# A minibinder against a DUF538 family protein

Target, a DUF538 family protein from Andropogoneae: MASSYYSLMLLLLLAATAVAEEAAAEASGGGGNATETSPPPPTAYEMLERYGFPRGILPAGVTGYELGADGAFEVYFPRACEFLLARTWLVRYEARVSGSVAAGSLTALRGISVKVLFLWLGVGEVDRAGETLSFYIGPVATSFPIDDFAESPRCRGYDAEAAASS

Starting design, a 75-residue helical minibinder: DRRREQILQFYLGLYDTYRRGLMPEYFPELAAAFQSDDAAAAFLRALFVDMLGSEEEGERLFERFLREAAERERQ

This is the structural model for those sequences.
Amino acid sequence: MASSYYSLMLLLLLAATAVAEEAAAEASGGGGNATETSPPPPTAYEMLERYGFPRGILPAGVTGYELGADGAFEVYFPRACEFLLARTWLVRYEARVSGSVAAGSLTALRGISVKVLFLWLGVGEVDRAGETLSFYIGPVATSFPIDDFAESPRCRGYDAEAAASS
Amino acid sequence: DRRREQILQFYLGLYDTYRRGLMPEYFPELAAAFQSDDAAAAFLRALFVDMLGSEEEGERLFERFLREAAERERQ
């Protein structure tokens, strides 16, 4: 079923030899404790880093993800996640976040929003240029140094929620 | 400070979107608050005060916003 783009996906992912089975390992979702010593599949955070983005774009708590050969992705959380970005911006990640990823570019984003007064405005694109990340809400961008995203933020109330959901 | 610069640049961008007549396309949730120059100014002032948690700091940044918005309109 996935044979033709499977070969193409393999070529694109050979930068790290262990990533060839990434999509299959994610889809299985099993216990993963096998007698074979293959490297563990990349996490969503590690995949972000391979595309040139810091892991801190995603909050802690990802339960799974899917990534197609064309760069279309979905990332899953136990439920909606809110946190304060750069001590300024209240951000919400929905339980399902989707978009397209390429080197230095996250586009067609859905499921990420920023609170402006009483409204939630959607982030549609994130771009990396050197040591700067630019987040777009419609035509409006706000830029941050990439170092602000070195670590994944914790969702508000997620420690108790994460314990309940696992 | 960097936080204030980010807030300022975001709201200048929002105002530019309003001036270009694009609020209903990109920010339909905000279109009612941006019905006129006076309504947009009042709404943005409230946003600066809310984001900074201080009427004094919010008003200072809003005054800076007004100067920069006026400069952009001369172009």

The site is a largely hydrophobic surface of strands and loops. Binder helix 1 lies against target Thr88, Trp89 and the stretch from Ile137 to Pro145, with binder Phe10 touching Trp89, Val116, Ile137 and Val140. Helices 2 and 3 and their connecting loop cover target Leu119, Leu121 and Pro139, while helix 4 meets Val116 and Leu117.

All structures and outcomes here are computational predictions, not measurements. Each candidate is made from, and compared with, the best design so far, called the parent.

## Helix 1 and the loop around binder Phe27

Candidate 1, R2Q/F27S/E29K, replaces Arg2, which touches target Pro145 and forms a salt bridge with Asp148; Phe27, which nestles among target Leu121, Ile137, Pro139 and Val140; and Glu29, beside target Leu119. Predicted affinity falls sharply, and no reliable binding mode emerges. Serine probably leaves the hydrophobic patch uncovered, although the charge changes may contribute.

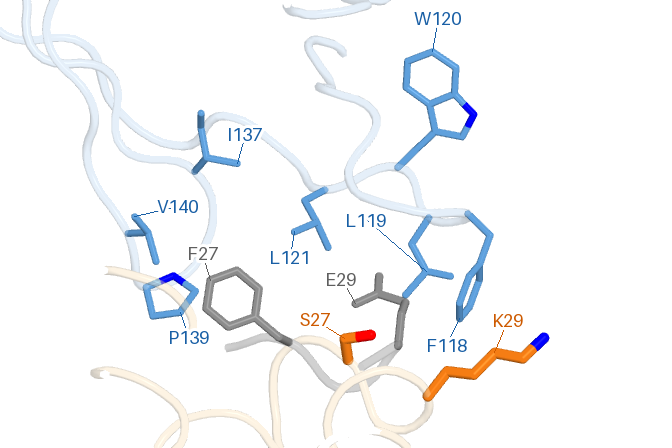
F27S/E29K near target Leu119, Leu121 and Ile137, with old side chains in gray, new ones in orange and target residues in blue. Only one of the repeated predictions is pictured each time, with dashes for its possible hydrogen bonds; the text goes by what most predictions agree on, which may be fewer bonds.

In I7W/T17R/Y26F, the outgoing Ile7 contacts target Thr88 and Trp89, Thr17 meets Pro139, and Tyr26 covers Gly138 and Pro139. The candidate ranks far worse and cannot be placed with confidence. Tryptophan may be too bulky for position 7, but its effect is not isolated.

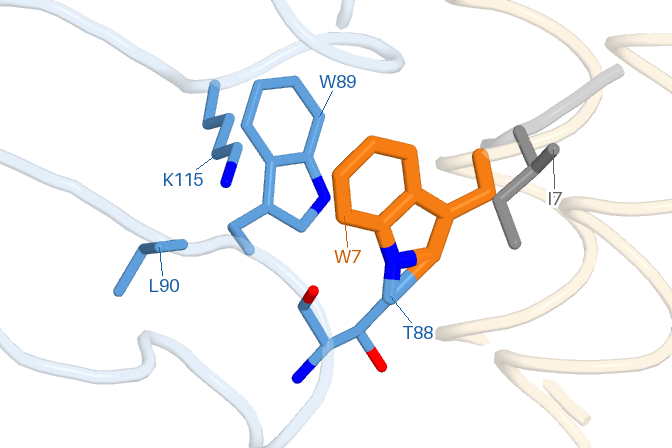
I7W beside target Thr88, Trp89, Leu90 and Lys115.

F27W/L30V/F43M alters the Phe27 contact along with Leu30, on target Leu119, and Phe43, on target Leu117. It is expected to be a much weaker binder, with an uncertain pose. All three residues remain hydrophobic, which suggests that shape matters too.

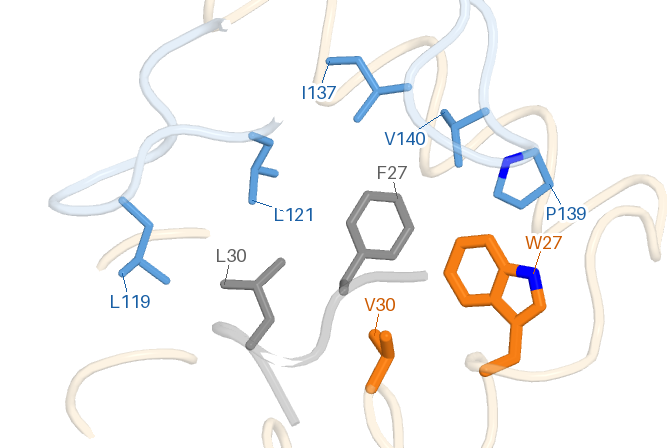
F27W/L30V overlaid on the parent's pose, near target Leu119, Leu121 and Ile137.

F27S/E29P/A42E changes Phe27, Glu29 on target Leu119, and Ala42, which has no lasting target contact. The set is computed to be strongly unfavorable and yields no dependable complex. Besides the loss of the aromatic ring, proline may disturb helix 3.

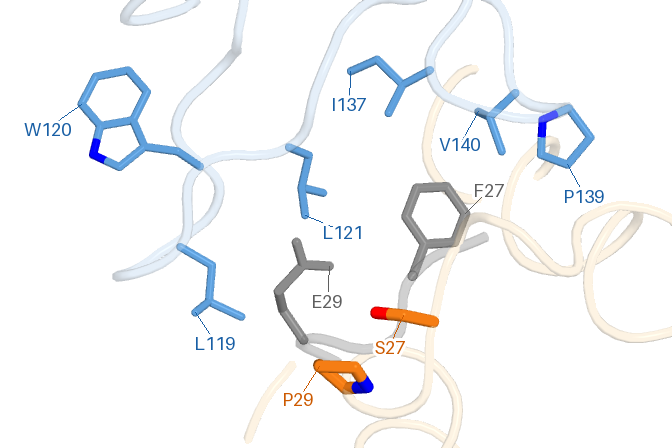
F27S/E29P overlaid on the parent's pose, near target Leu119, Leu121 and Pro139.

R3H/I7Y/E29M replaces Arg3, which hydrogen-bonds to target Thr88, together with Ile7 on Thr88 and Trp89 and Glu29 on Leu119. Predicted affinity drops steeply, and the binder's placement is unresolved. This again fits a poor tolerance for large rings at position 7, without proving it.

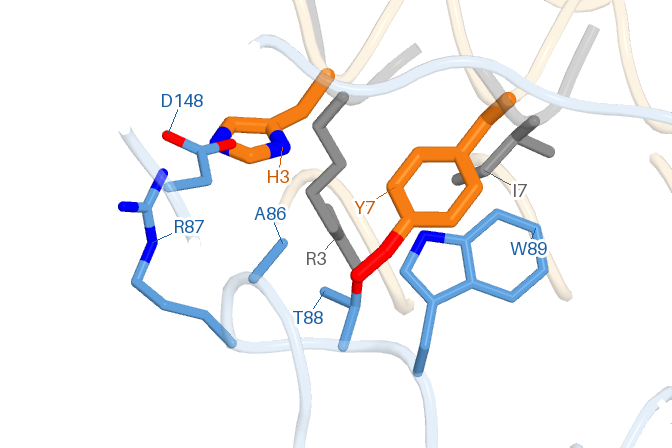
R3H/I7Y beside target Arg87, Thr88 and Trp89.

R3D/Y26M exchanges the binder's partners for target Thr88 and for Gly138 and Pro139. It ranks far worse, with no trustworthy pose. Aspartate may be too short to reach Thr88, and methionine lacks a flat ring to lay against proline.

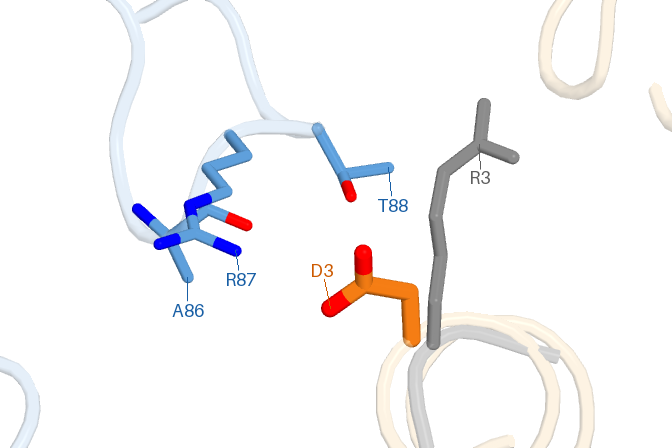
R3D beside target Ala86, Arg87 and Thr88.

## Along target Gly138 to Phe144

In Q6S/G13L, the original Gln6 rests on target Thr142 and Phe144 and hydrogen-bonds to the Ser143 backbone, while Gly13 grazes Val140. The candidate is expected to be a weaker binder. Ser6 hydrogen-bonds to target Trp89 and Thr142, and Leu13 reaches Val140 and Ala141. These gains apparently do not offset the loss of glutamine's contacts and of the bond from binder Arg3 to Thr88.

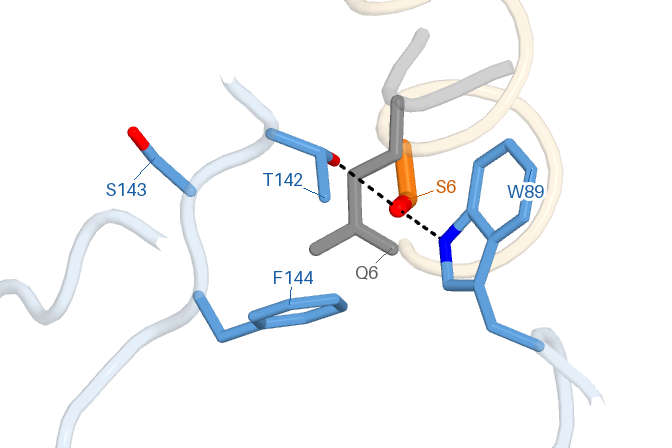
Q6S among target Trp89, Thr142, Ser143 and Phe144.

G13A/Y26E/F27Y changes Gly13, near target Val140, and both aromatic residues that touch target Pro139. Predicted affinity falls. The binder shifts: Ala13 meets Val140, Glu26 disengages, and Tyr27 touches only Gly138 and Pro139. The added hydroxyl may be poorly suited to the nonpolar patch at target Leu121 and Ile137.

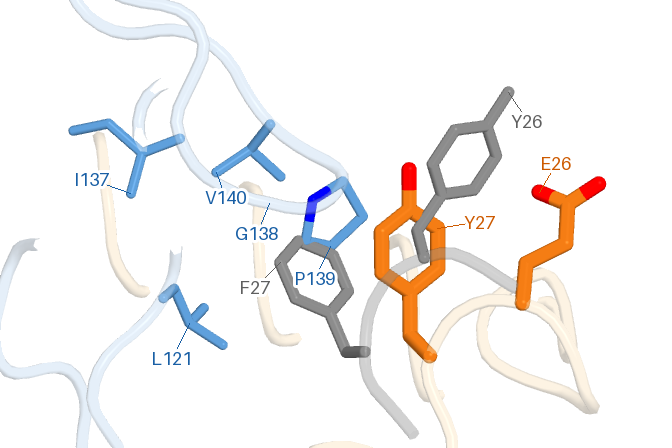
Y26E/F27Y near target Leu121, Ile137, Gly138 and Pro139.

Q6W/F27W/E29F enlarges the residues facing target Phe144, Ile137 and Leu119, respectively. The combination is computed to be highly unfavorable. Crowding is plausible, but there is no credible pose in which to check it.

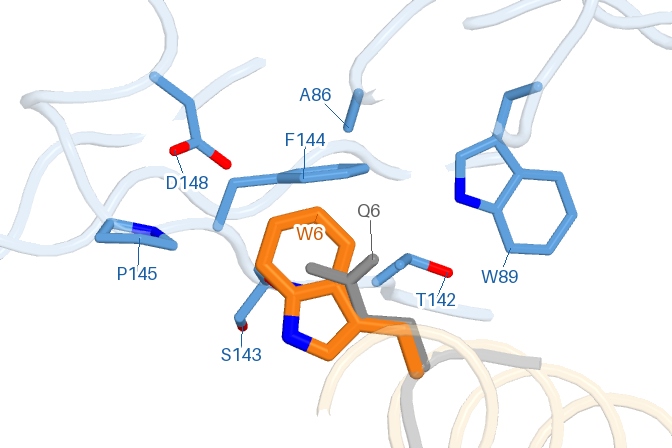
Q6W overlaid on the parent's pose, near target Thr142, Ser143 and Phe144.

Q6W/L47F replaces Gln6, bonded to target Ser143, and Leu47, which lies on target Val116 and Leu117. It ranks worse. In a shifted pose, Trp6 touches target Ala86 and Phe144, Phe47 only brushes target Met9, and binder Arg2, Asp50 and Met51 lose contacts. Losing the backbone hydrogen bond may loosen the alignment of helix 1.

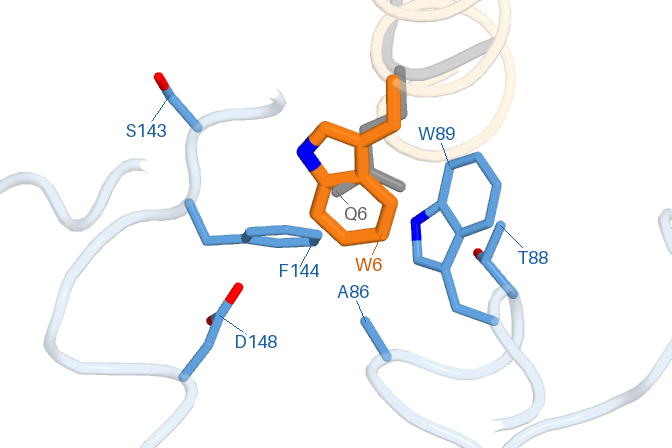
Q6W near target Ala86, Trp89 and Phe144, with the parent overlaid on the new pose.

Y26E/R45Y/R72K removes the ring over target Gly138 and Pro139 and changes two arginines that make no persistent target contact. Predicted affinity declines, and the pose is uncertain. As in candidate 8, glutamate is probably a poor substitute for a ring on this nonpolar loop.

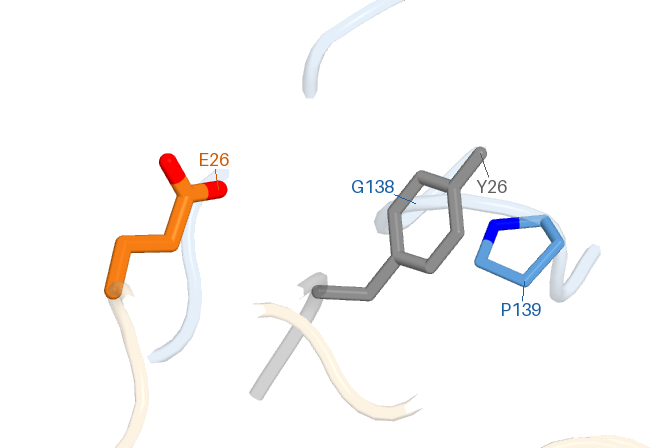
Y26E overlaid on the parent's pose, beside target Gly138 and Pro139.

## Helix 4 and the surface around target Leu117

D38E/A39D changes two helix 4 residues, neither in steady contact with the target. The candidate ranks better and becomes the parent. The new residues also stay off the target, but binder Tyr11 now lies against Val116 and Leu117 and hydrogen-bonds to the Leu117 backbone, while binder Glu29 and Asp50 lose contacts. Any benefit seems indirect, and the contacts do not show how it arises.

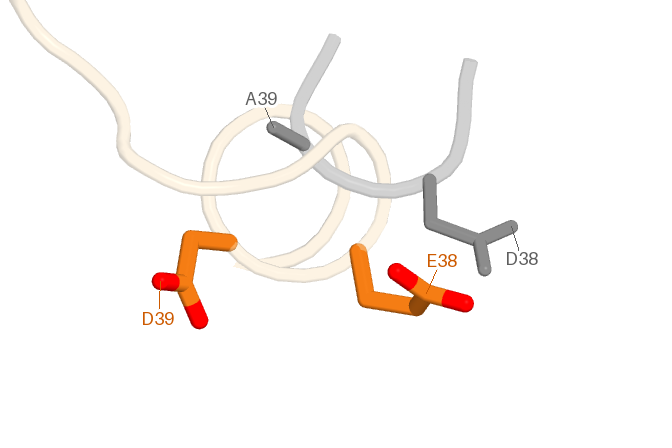
D38E/A39D, with no target residue close enough to be drawn.

G13A/L47F enlarges Gly13, at the edge of target Val140, and Leu47, which in this parent touches Leu117. It is expected to be a far weaker binder. Ala13 and Phe47 pack against those same residues, but the binder moves, losing the Arg3 bond to target Thr88 and the Phe34 contact with target Phe118. The added bulk may push it out of position.

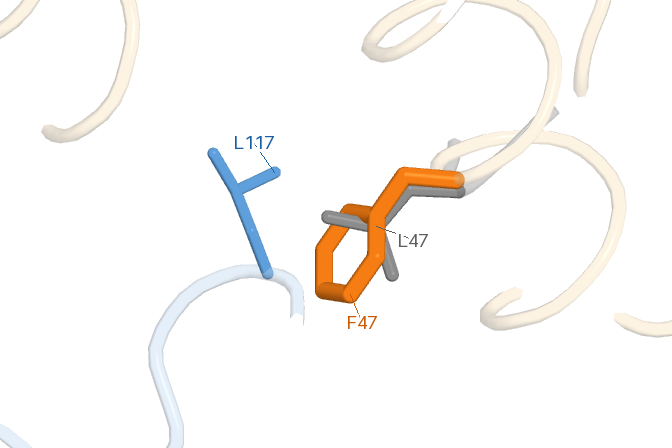
L47F beside target Leu117.

R45Y/L47F pairs the same substitution opposite target Leu117 with one at the noncontacting Arg45. The pair is computed to be unfavorable. Tyr45 stays off the target and Phe47 keeps Leu117, but binder Tyr11 loses its hydrogen bond, and Leu30 and Ala33 release target Leu117 and Phe118, respectively. The ring may crowd its neighbors in this parent.

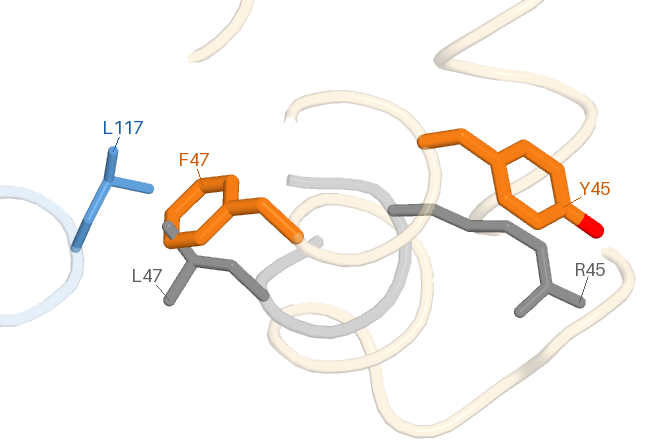
R45Y/L47F with target Leu117.

Y11A/F34L trims Tyr11, which touches target Val116 and bonds to Leu117, and Phe34, which touches target Phe118. Predicted affinity rises, and both substitutions are carried forward. Neither new residue holds a target contact, but binder Phe43 and Leu47 gain Val116 and Ala46 gains Leu117, which Leu30 releases. Removing bulk may let helix 4 settle closer.

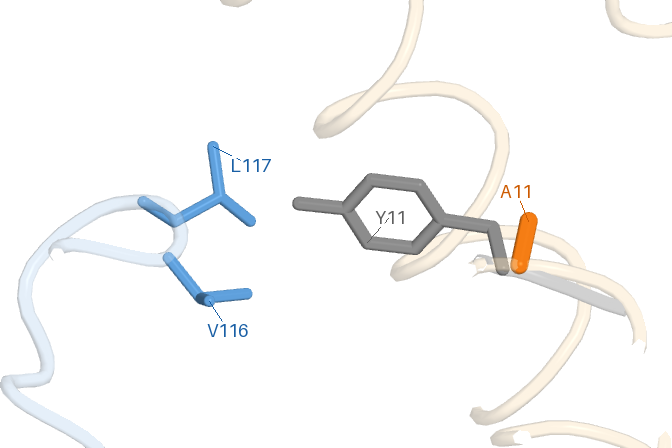
Y11A beside target Val116 and Leu117.

In L30E/F43M, the outgoing Leu30 contacts target Leu119, and Phe43 covers Val116 and Leu117. The candidate ranks far worse. Glu30 touches Leu119 and Leu121 and Met43 keeps only Leu117, while a shift separates binder Ile7 from Trp89 and Phe27 from Val140. A charge among leucines and the loss of a ring are both plausible causes.

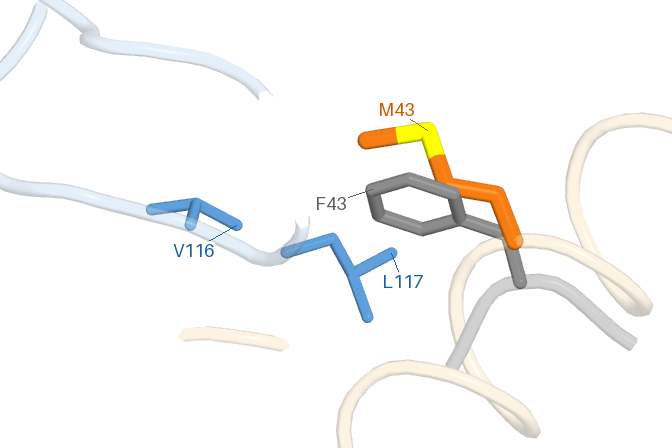
F43M beside target Val116 and Leu117.

## Around target Trp89

I7P/E38D/D39A replaces Ile7, on target Thr88 and Trp89, and returns the noncontacting positions 38 and 39 to their starting residues. Predicted affinity falls markedly. Pro7 makes no stable contact, and binder Arg3 and Gln6 lose their packing against Thr88 and Thr142. Proline probably distorts helix 1, and the reversions also undo an earlier gain.

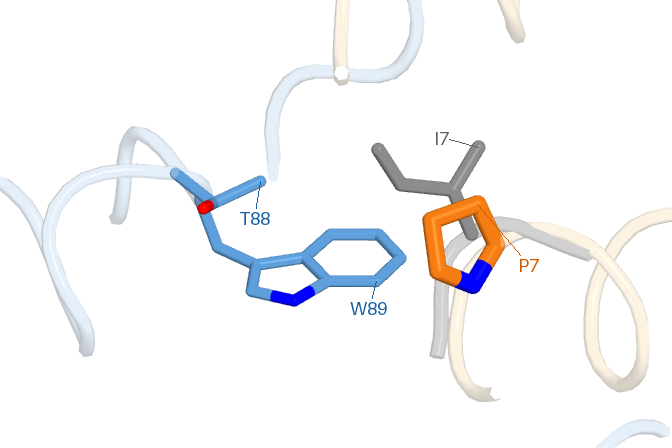
I7P beside target Thr88 and Trp89.

L34F/L47F/R72L changes Leu47, on target Val116 and Leu117, and two residues without steady target contacts. It is expected to be a stronger binder and becomes the parent. Phe47 bridges target Trp89 and Val116, binder Leu30 gains Leu121, and Phe34 and Leu72 remain off the target. The earlier L47F candidates all carry Tyr11, so Ala11 may make room for the ring, although no candidate isolates its contribution.

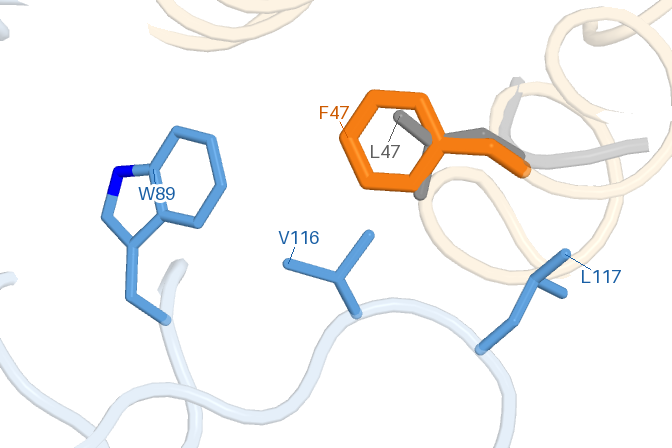
L47F among target Trp89, Val116 and Leu117.

## The whole interface

Candidate 18 is the best design overall. It carries Y11A/D38E/A39D/L47F/R72L, ranks far better than the start and has a confidently predicted interface.

Its sequence: DRRREQILQFALGLYDTYRRGLMPEYFPELAAAFQSDEDAAAFLRAFFVDMLGSEEEGERLFERFLREAAELERQ

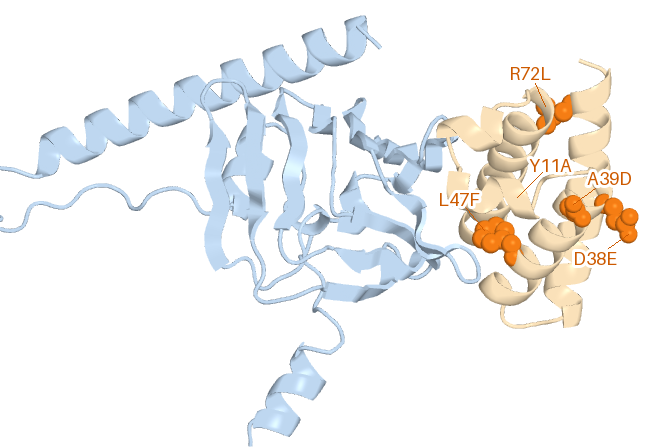
The final complex, with the target in pale blue, the binder in pale orange and side chains that differ from the start as orange spheres.

The predictions favor a closely fitted hydrophobic face with a few polar contacts, though every candidate combines substitutions, so single-position preferences are inferences. On binder helix 1, they favor a long Arg3 over target Thr88, Gln6 bonded to the Ser143 backbone, and aliphatic Ile7 against Trp89. Phe10, never varied, sits centrally. Aromatic Tyr26 and Phe27 suit the patch around target Pro139, and nonpolar Leu30 suits Leu119 and Leu121. On helix 4, Phe43 covers target Val116 to Phe118, and Phe47 appears favorable only in a design with a small residue at 11. Glu38 with Asp39 is favored without touching the target.

The predictions argue against large rings at binder positions 6 and 7, proline in helix 1, enlarging Gly13, replacing Phe27 even with another aromatic residue, and placing acidic side chains at 3, 26 or 30.